# Reading the interface between a nanobody and a DUF2845 protein

The target is a DUF2845 domain-containing protein from Pseudomonadota.

Target sequence, possibly a single domain of the protein: MPILFCVAIVSVAHAQGRSLPAGALREGTLANEKLIRDAKIGVAAKVAVLGCSKPETLQPFVLAAPTGKIGSRHWKEQWVIGGCGKTYPITIDFMEDGQNAAIWTIRDR

Starting nanobody, numbered sequentially rather than by an antibody scheme: EVQLVESGGGLVQPGGSLRLSCAASGGTLSTYSIGWFRQAPGKEREFVAAIFDSRGYTAYADSVKGRFTISADNSKNTAYLQMNSLKPEDTAVYYCAKFSADWEYDWGQGTLVTVSS

Backbone model:
Amino acid sequence: MPILFCVAIVSVAHAQGRSLPAGALREGTLANEKLIRDAKIGVAAKVAVLGCSKPETLQPFVLAAPTGKIGSRHWKEQWVIGGCGKTYPITIDFMEDGQNAAIWTIRDR
Amino acid sequence: EVQLVESGGGLVQPGGSLRLSCAASGGTLSTYSIGWFRQAPGKEREFVAAIFDSRGYTAYADSVKGRFTISADNSKNTAYLQMNSLKPEDTAVYYCAKFSADWEYDWGQGTLVTVSS
């Protein structure tokens, strides 16, 4: 059930198929609605660390597809956050917690 | 809706320590990220520290790393900011904030910290 909430579909300039962030497999997120909501809390804090306390838009990209065993699979996304006149690329690791849910971790780099 | 009340501010000499508290009501700390910000006279509010993921990871502004420590006590529904080796440039009103998924923040009323000899 796709729900498109805060993703600004600001077109990457139609200059080439080369507008994906480096290493991205595709635009979009594999996270469900609850996981997106939970991770947005941490993203707000991370963007504040980077100097912006007013995040406004989210454009997600899949960096690495899920690997591992069912119930403990992990994957990686980059969420490009718009706010304060800038963009902030935030890398997020997702991992299933064995209880039909997932954990998110924001990397410093 | 969550309400936040800061306490623990005061006057301290350079090199001293203070511990700020941020008590939450109307929700639990384990359901959201808590951050500390500060605003000095004539300046913009700036980030200080936060707890911001499901594992309790923390982040700090470069200006306070190694001197300030954020923590939480879920049994008391309270977050803390331990401030050591205080400097005059740490003088500010300190605010705690709850980060939420809708990117609307709830702020406390602030507590004044003055570092002066």

All structures and effects described here come from computation, and none was measured in an experiment.

## Trial 1: A50R

With A50R, in the binder's CDR2, the design ranks far worse than the start. Ala50 only grazes the target's helical residue Ala45, and once arginine replaces it the model cannot place the binder reliably. A long, charged side chain probably finds neither room nor a polar partner against this small nonpolar residue. The starting nanobody remains the working design.

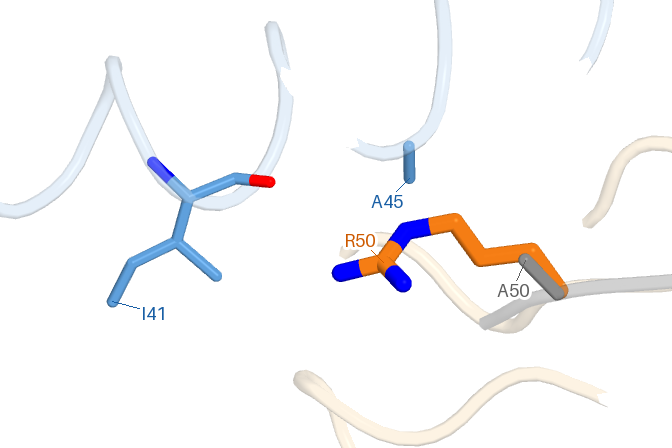
A50R laid onto the earlier design's pose near target Ile41 and Ala45, with the old side chain gray, the new one orange and the target's residues blue. The close-ups each come from a single predicted structure, whose polar contacts are dashed; only those that persist from model to model count as bonds in the text.

## Trial 2: S33N

The CDR1 change S33N scores above the starting nanobody. Ser33 makes only slight contact with the target's Ile41, whereas Asn33 rests against it. Asparagine is polar, but it forms no hydrogen bond to the target here, so the benefit seems to come from its extra reach toward the helix. S33N enters the working design.

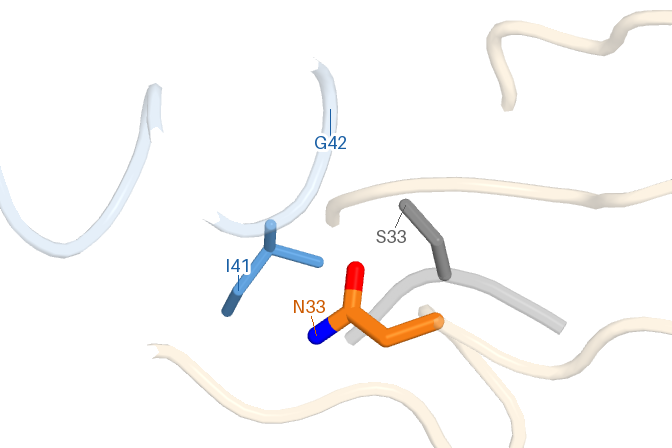
S33N beside the target's Ile41 and Gly42.

## Trial 3: F99Y

By the model, F99Y makes the nanobody far less likely to bind. Phe99, in CDR3, lies against the target's Ala44 and Ala45, while the tyrosine variant has no dependable modelled arrangement. The residues differ by just a hydroxyl group. Against two alanine methyl groups, that hydroxyl may be crowded, or shielded from water without a hydrogen bond in return. Phe99 stays.

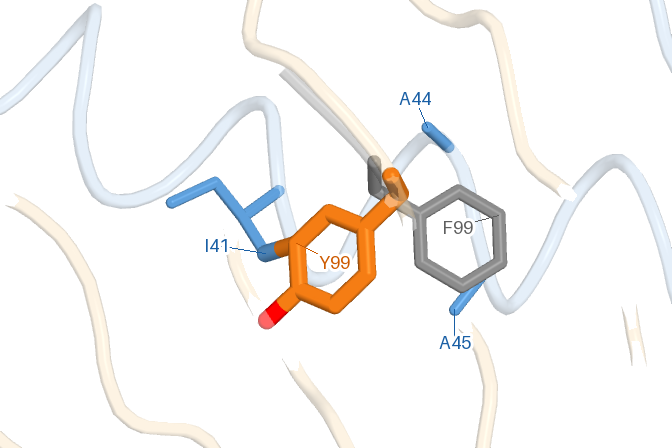
F99Y with target residues Ile41, Ala44 and Ala45.

## Trial 4: A101Y

A101Y, also in CDR3, ranks far below the working design. Ala101 touches the target's Arg37, and its backbone forms a hydrogen bond with the target's Lys40. With tyrosine here, the binder's position becomes uncertain. A backbone hydrogen bond requires the loop to approach closely, and a large ring plausibly obstructs that approach. The change is dropped.

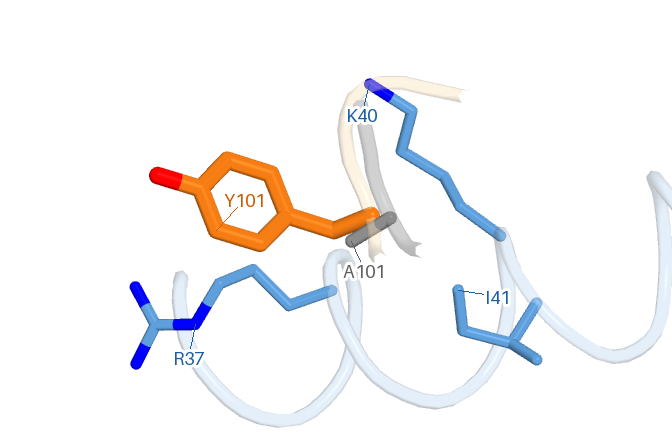
A101Y next to the target's Arg37, Lys40 and Ile41.

## Trial 5: A101E

Glutamate at the same position, A101E, scores below the working design, though less severely than tyrosine. Glu101 keeps both the contact with target Arg37 and the backbone hydrogen bond to target Lys40. An acid might be expected to pair with these basic residues, but no salt bridge appears. The contacts do not account for the decline, although the cost of accommodating a larger, charged group could. Ala101 is retained.

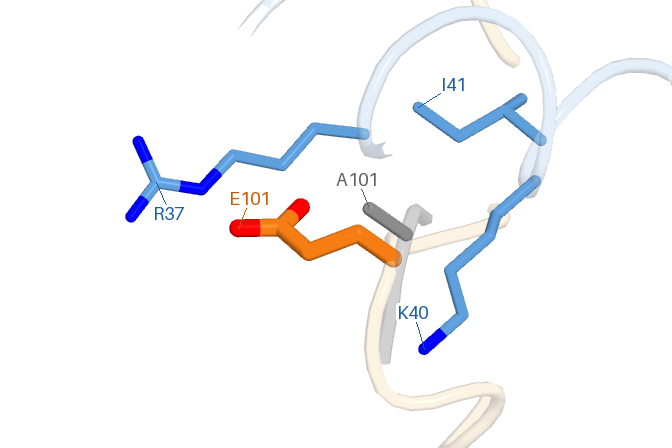
A101E and the target residues Arg37, Lys40 and Ile41.

## Trial 6: F52I

The design ranks better with F52I in CDR2. Phe52 meets the target's Gly42, Ala45 and Trp104. Ile52 keeps the Ala45 and Trp104 contacts and exchanges Gly42 for Ile41. Both side chains are hydrophobic, which points to shape as the difference: a compact, branched group may fit between the target's helix and strand more comfortably than a flat ring. The working design is now S33N+F52I.

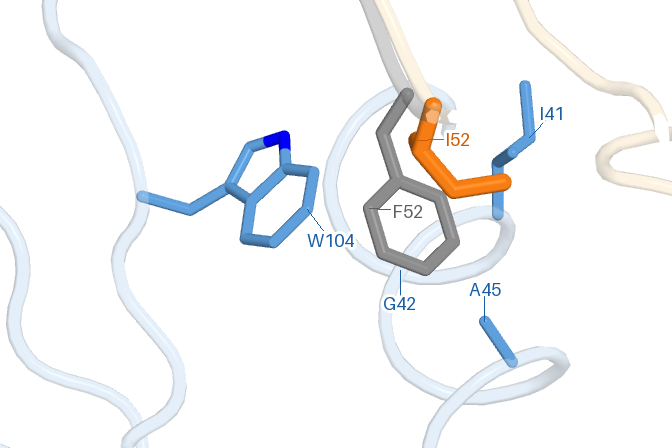
F52I among the target's Ile41, Gly42, Ala45 and Trp104.

## Trial 7: A101L

A101L scores far below the working design. Leu101 still touches target Arg37 and also reaches target Ile41, but the backbone hydrogen bond that Ala101 makes to target Lys40 is gone. The added hydrophobic contact apparently comes at the expense of the loop's seating. Aromatic, acidic and aliphatic replacements have all fared worse than alanine, suggesting that its small size is what matters. Alanine stays.

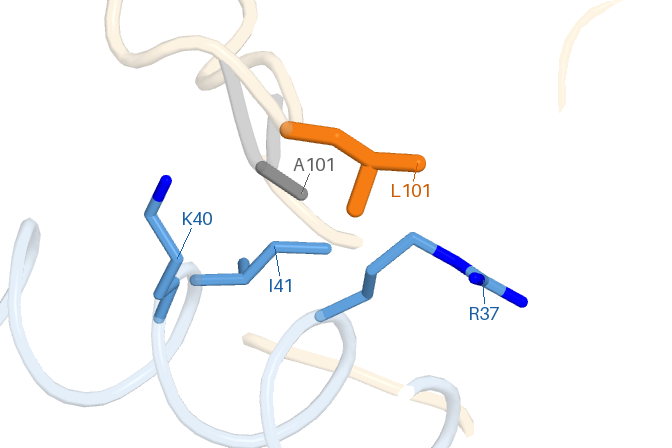
A101L facing target Arg37, Lys40 and Ile41.

## Trial 8: Y57R

With Y57R in CDR2, the model finds the nanobody more likely to bind. Tyr57 merely brushes Trp104 and Ile106 of the target. Arg57 lies against Trp104 and forms a hydrogen bond to its backbone. Arginine is well suited to such a strand, since its long stem can follow a nonpolar surface while its tip donates hydrogen bonds.

Elsewhere, the binder's Phe99 gains contact with target Ile41, and its Ile52 lets go of target Ile41 and Ala45. The new hold on Trp104 is a plausible source of the net gain. The working design becomes S33N+F52I+Y57R.

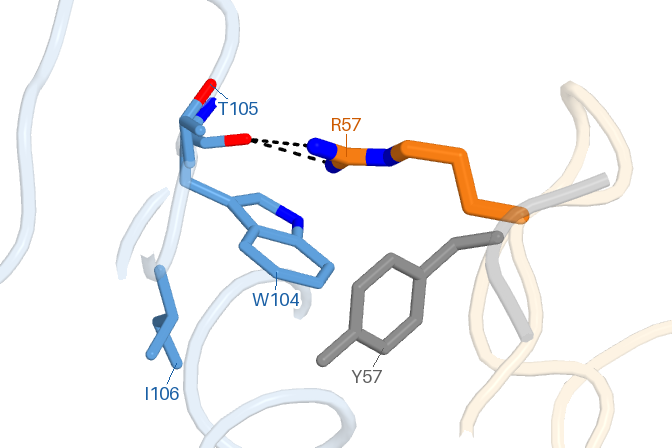
Y57R alongside the target's Trp104, Thr105 and Ile106.

## Trial 9: Y105K

The CDR3 change Y105K ranks far worse. In the working design, the binder's Tyr105 has only light contact with target Ala44, Ser53 and Pro55. Lys105 forms a hydrogen bond to the backbone of Ser53, but other contacts rearrange. The binder loses those of Asn33 with target Ile41, framework Phe37 with target Ser53, and Ile52 with target Trp104. In exchange, its Tyr32 meets target Ile41 and Trp104, and its Ile52 meets target Ala45.

The tyrosine ring may do more to support the overall fit than its faint contacts imply, and it is kept.

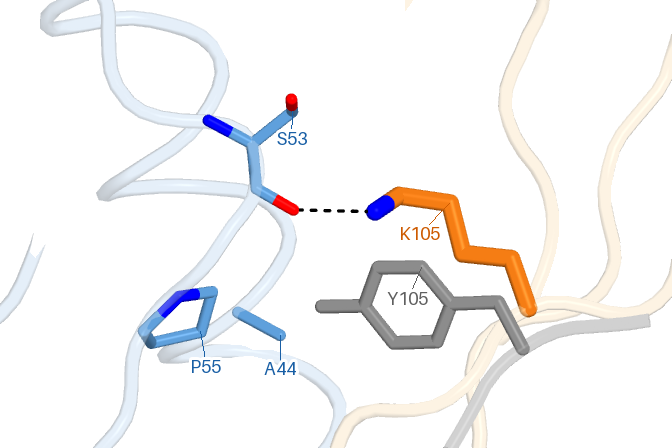
Y105K near target residues Ala44, Ser53 and Pro55.

## Trial 10: W103Q

W103Q leaves the nanobody far less likely to bind, according to the model. The binder's Trp103, in CDR3, forms a hydrogen bond to the backbone of target Lys40 and nestles among target Lys40, Pro55, Glu56, Thr57, Leu58 and Ile81. The glutamine variant yields no trustworthy placement. Glutamine can donate a hydrogen bond, but it lacks the broad, rigid surface of an indole ring, which this pocket seems to need. Trp103 remains.

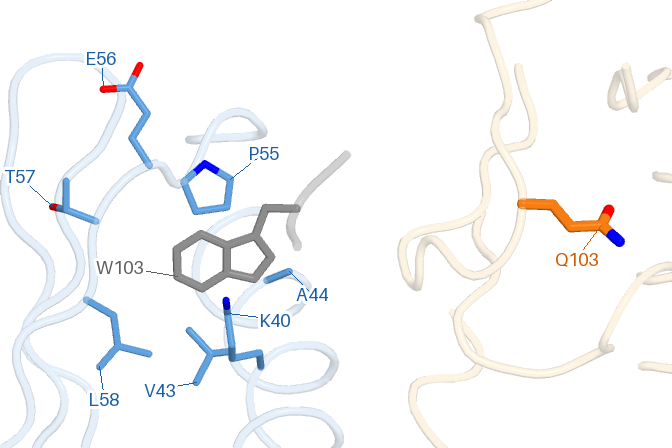
W103Q laid onto the earlier design's pose, with target residues including Lys40, Pro55, Glu56, Thr57 and Leu58.

## Trial 11: F99P

Proline at position 99, F99P, scores far below the working design. Phe99 covers the target's Ile41, Ala44 and Ala45, whereas Pro99 reaches only Ile41, and the binder settles in a different position. Its Phe37 loses target Ser53, and its Ile52 and Arg57 no longer rest on target Trp104. New contacts, from binder Phe47 to target Ala45 and binder Asp53 to target Trp104, do not compensate.

Proline removes the aromatic surface and restricts the backbone, and either could contribute. Together with the tyrosine result, this suggests a close match between phenylalanine and the helix. The change is not kept.

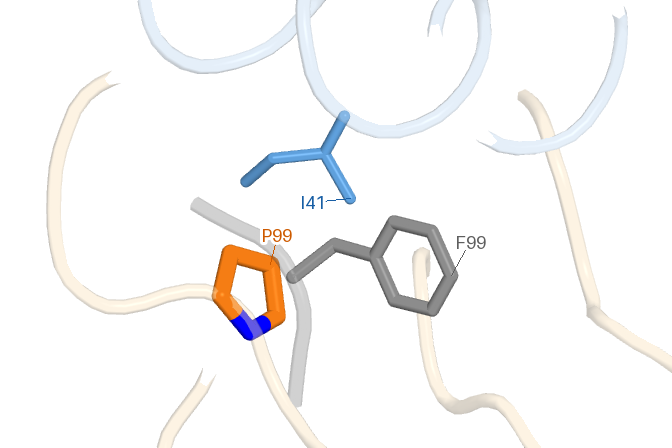
F99P beside target Ile41, with the old binder laid onto the new pose.

## Trial 12: G56S

G56S, in CDR2, ranks worse than the working design. Neither Gly56 nor Ser56 touches the target consistently, and the only difference is that the binder's Ile52 regains contact with target Ile41. That does not explain the outcome. Glycine may permit a loop conformation that serine disfavors, but this is conjecture. Gly56 stays.

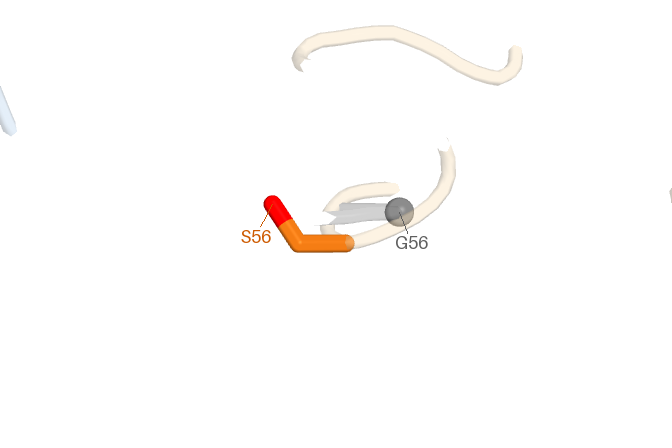
G56S, with no target residue close enough to be drawn.

## Trial 13: Y105S

The design ranks far worse with Y105S. Of the light contacts that the binder's Tyr105 makes with target Ala44, Ser53 and Pro55, serine retains only the one with Ser53, and the binder moves on the target. Binder Phe37 leaves target Ser53, Ile52 leaves target Trp104, and Arg57 loses its hydrogen bond to that tryptophan's backbone. The binder's Asp53 and Ser54 meet Trp104 instead, with Ser54 bonding to its backbone.

Both a long, charged residue and a short, polar one at position 105 disturb distant contacts. This supports the inference that the ring helps orient the binder, and Tyr105 is retained.

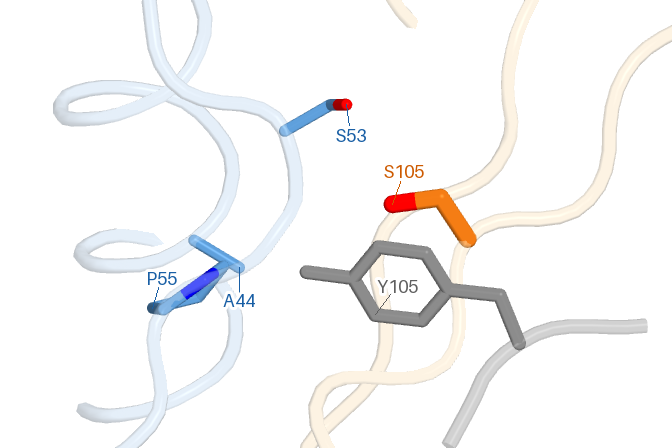
Y105S with the target's Ala44, Ser53 and Pro55.

## Trial 14: Y32F

Y32F, in CDR1, scores about level with the working design. Neither ring keeps a lasting contact with the target, so removing the hydroxyl has little to disturb. Position 99 is a useful contrast, because there the same chemical difference lies against the target and has a large effect. The working design keeps Tyr32.

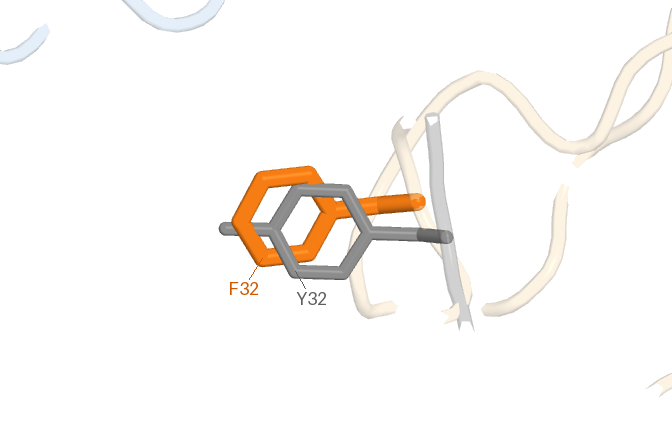
Y32F, shown without target residues because none lies close enough.

## Trial 15: W103L

With W103L, the nanobody is far less likely to bind, by the model. The binder's Trp103 fills the pocket between target Lys40 and the Pro55 to Leu58 stretch, and without it the model again fails to settle on a complex. Leucine is hydrophobic, but it is much smaller, and its side chain cannot bond to the Lys40 backbone. Nonpolar character alone appears insufficient. Tryptophan stays.

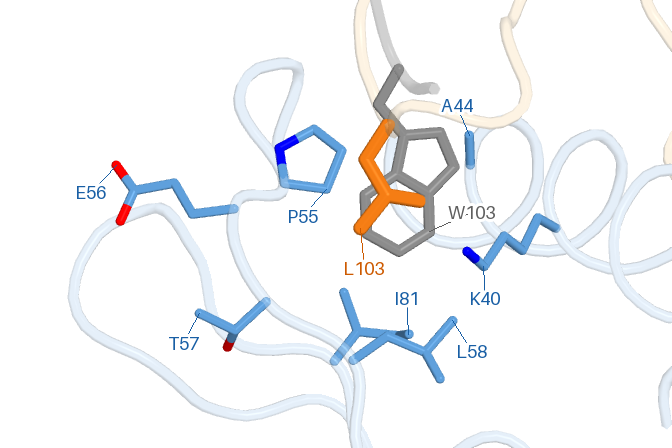
W103L surrounded by target Lys40, Ala44, Pro55, Glu56, Thr57, Leu58 and Ile81.

## Trial 16: W103F

Even the aromatic replacement W103F ranks far worse. Phe103 does occupy the pocket, touching target Lys40, Ala44, Pro55, Glu56 and Leu58, and the binder's Tyr105 now leans on Pro55. However, the contacts with target Thr57 and Ile81 disappear, as does the hydrogen bond to the Lys40 backbone.

Glutamine offers a donor without a ring, phenylalanine a smaller ring without a donor, and leucine neither. The pocket probably wants both the size and the NH group of tryptophan, which is kept.

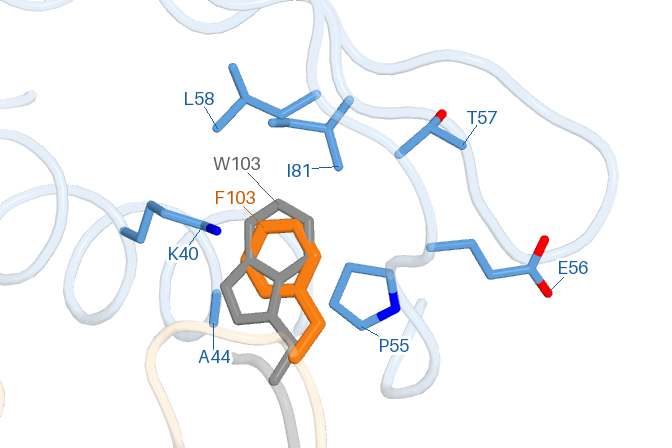
W103F with the target's Lys40, Ala44, Pro55, Glu56, Thr57, Leu58 and Ile81.

## Trial 17: A59I

The CDR2 change A59I leaves the ranking essentially unchanged. Ala59 only skims the target's Ala45 and Val49. Ile59 sits firmly against both and adds target Lys46, while the binder's Ile52 picks up target Gly42. There is evidently room for a larger hydrophobic group, but the extra contact brings no predicted advantage, for reasons the contacts do not reveal. Ala59 is retained.

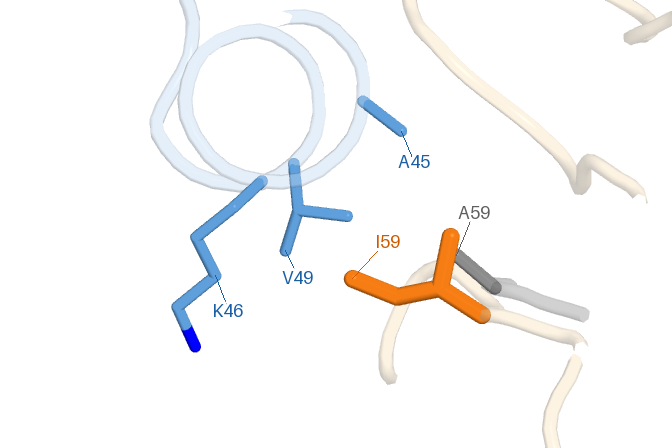
A59I opposite target Ala45, Lys46 and Val49.

## Trial 18: I52F

Restoring the original residue with I52F scores below the working design. Ile52 rests only on target Trp104, whereas Phe52 also touches target Gly42 and Ala45. Isoleucine is thus favored with either tyrosine or arginine at binder position 57, even though here it touches less of the target. Its shape probably matters more than the breadth of its contact. Ile52 stays.

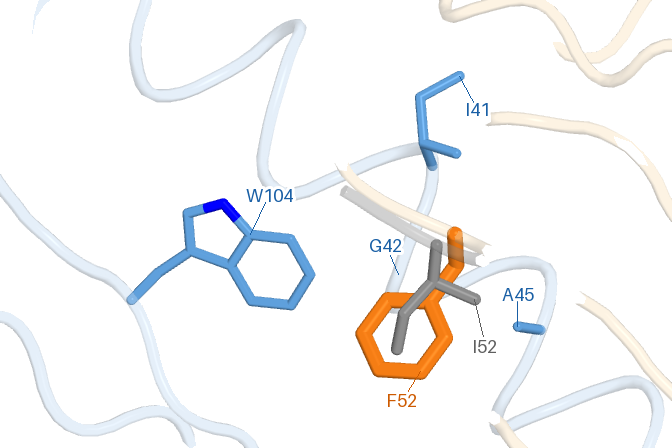
I52F near the target's Ile41, Gly42, Ala45 and Trp104.

## The resulting design

The best design overall is S33N+F52I+Y57R. It ranks far better than the starting nanobody, and its predicted interface carries moderate confidence.

Final sequence: EVQLVESGGGLVQPGGSLRLSCAASGGTLSTYNIGWFRQAPGKEREFVAAIIDSRGRTAYADSVKGRFTISADNSKNTAYLQMNSLKPEDTAVYYCAKFSADWEYDWGQGTLVTVSS

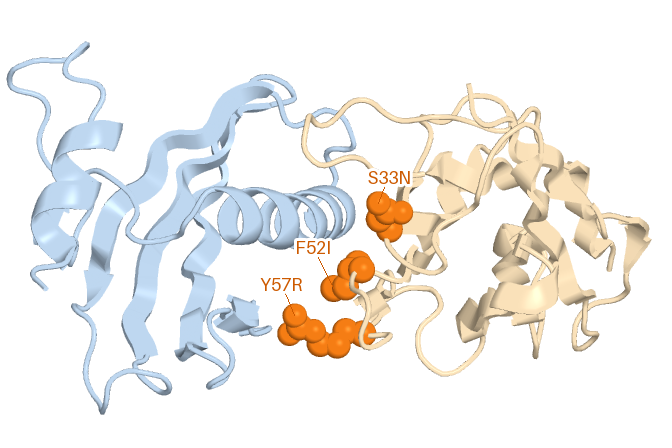
The whole final complex, with the target pale blue, the binder pale orange and the side chains that differ from the start as orange spheres.

## What this target wants from a binder

The predictions favor a binder anchored through CDR3. Position 103 needs tryptophan, which fills the pocket formed by target Lys40, Pro55 to Leu58 and Ile81 and bonds to the Lys40 backbone. Position 99 favors phenylalanine against target Ile41, Ala44 and Ala45. Position 101 is best left as a small alanine whose backbone bonds to target Lys40, and position 105 favors tyrosine despite its light contact.

Around this anchor, the model prefers asparagine at binder position 33 against target Ile41. At target Trp104 it prefers a branched isoleucine at position 52 and an arginine at position 57 that reaches the strand's backbone. The binder's Phe37, Phe47 and Arg55 also meet the target, at Ser53, at Ala48 and Val49, and at Ile103 respectively, but their side-chain requirements are untested.

The predictions argue against added bulk at binder position 101, arginine at 50, tyrosine or proline at 99, smaller residues at 103, lysine or serine at 105, and serine in place of Gly56. An extra contact or hydrogen bond is no guarantee of a better ranking, especially when it displaces the interactions that already seat the binder.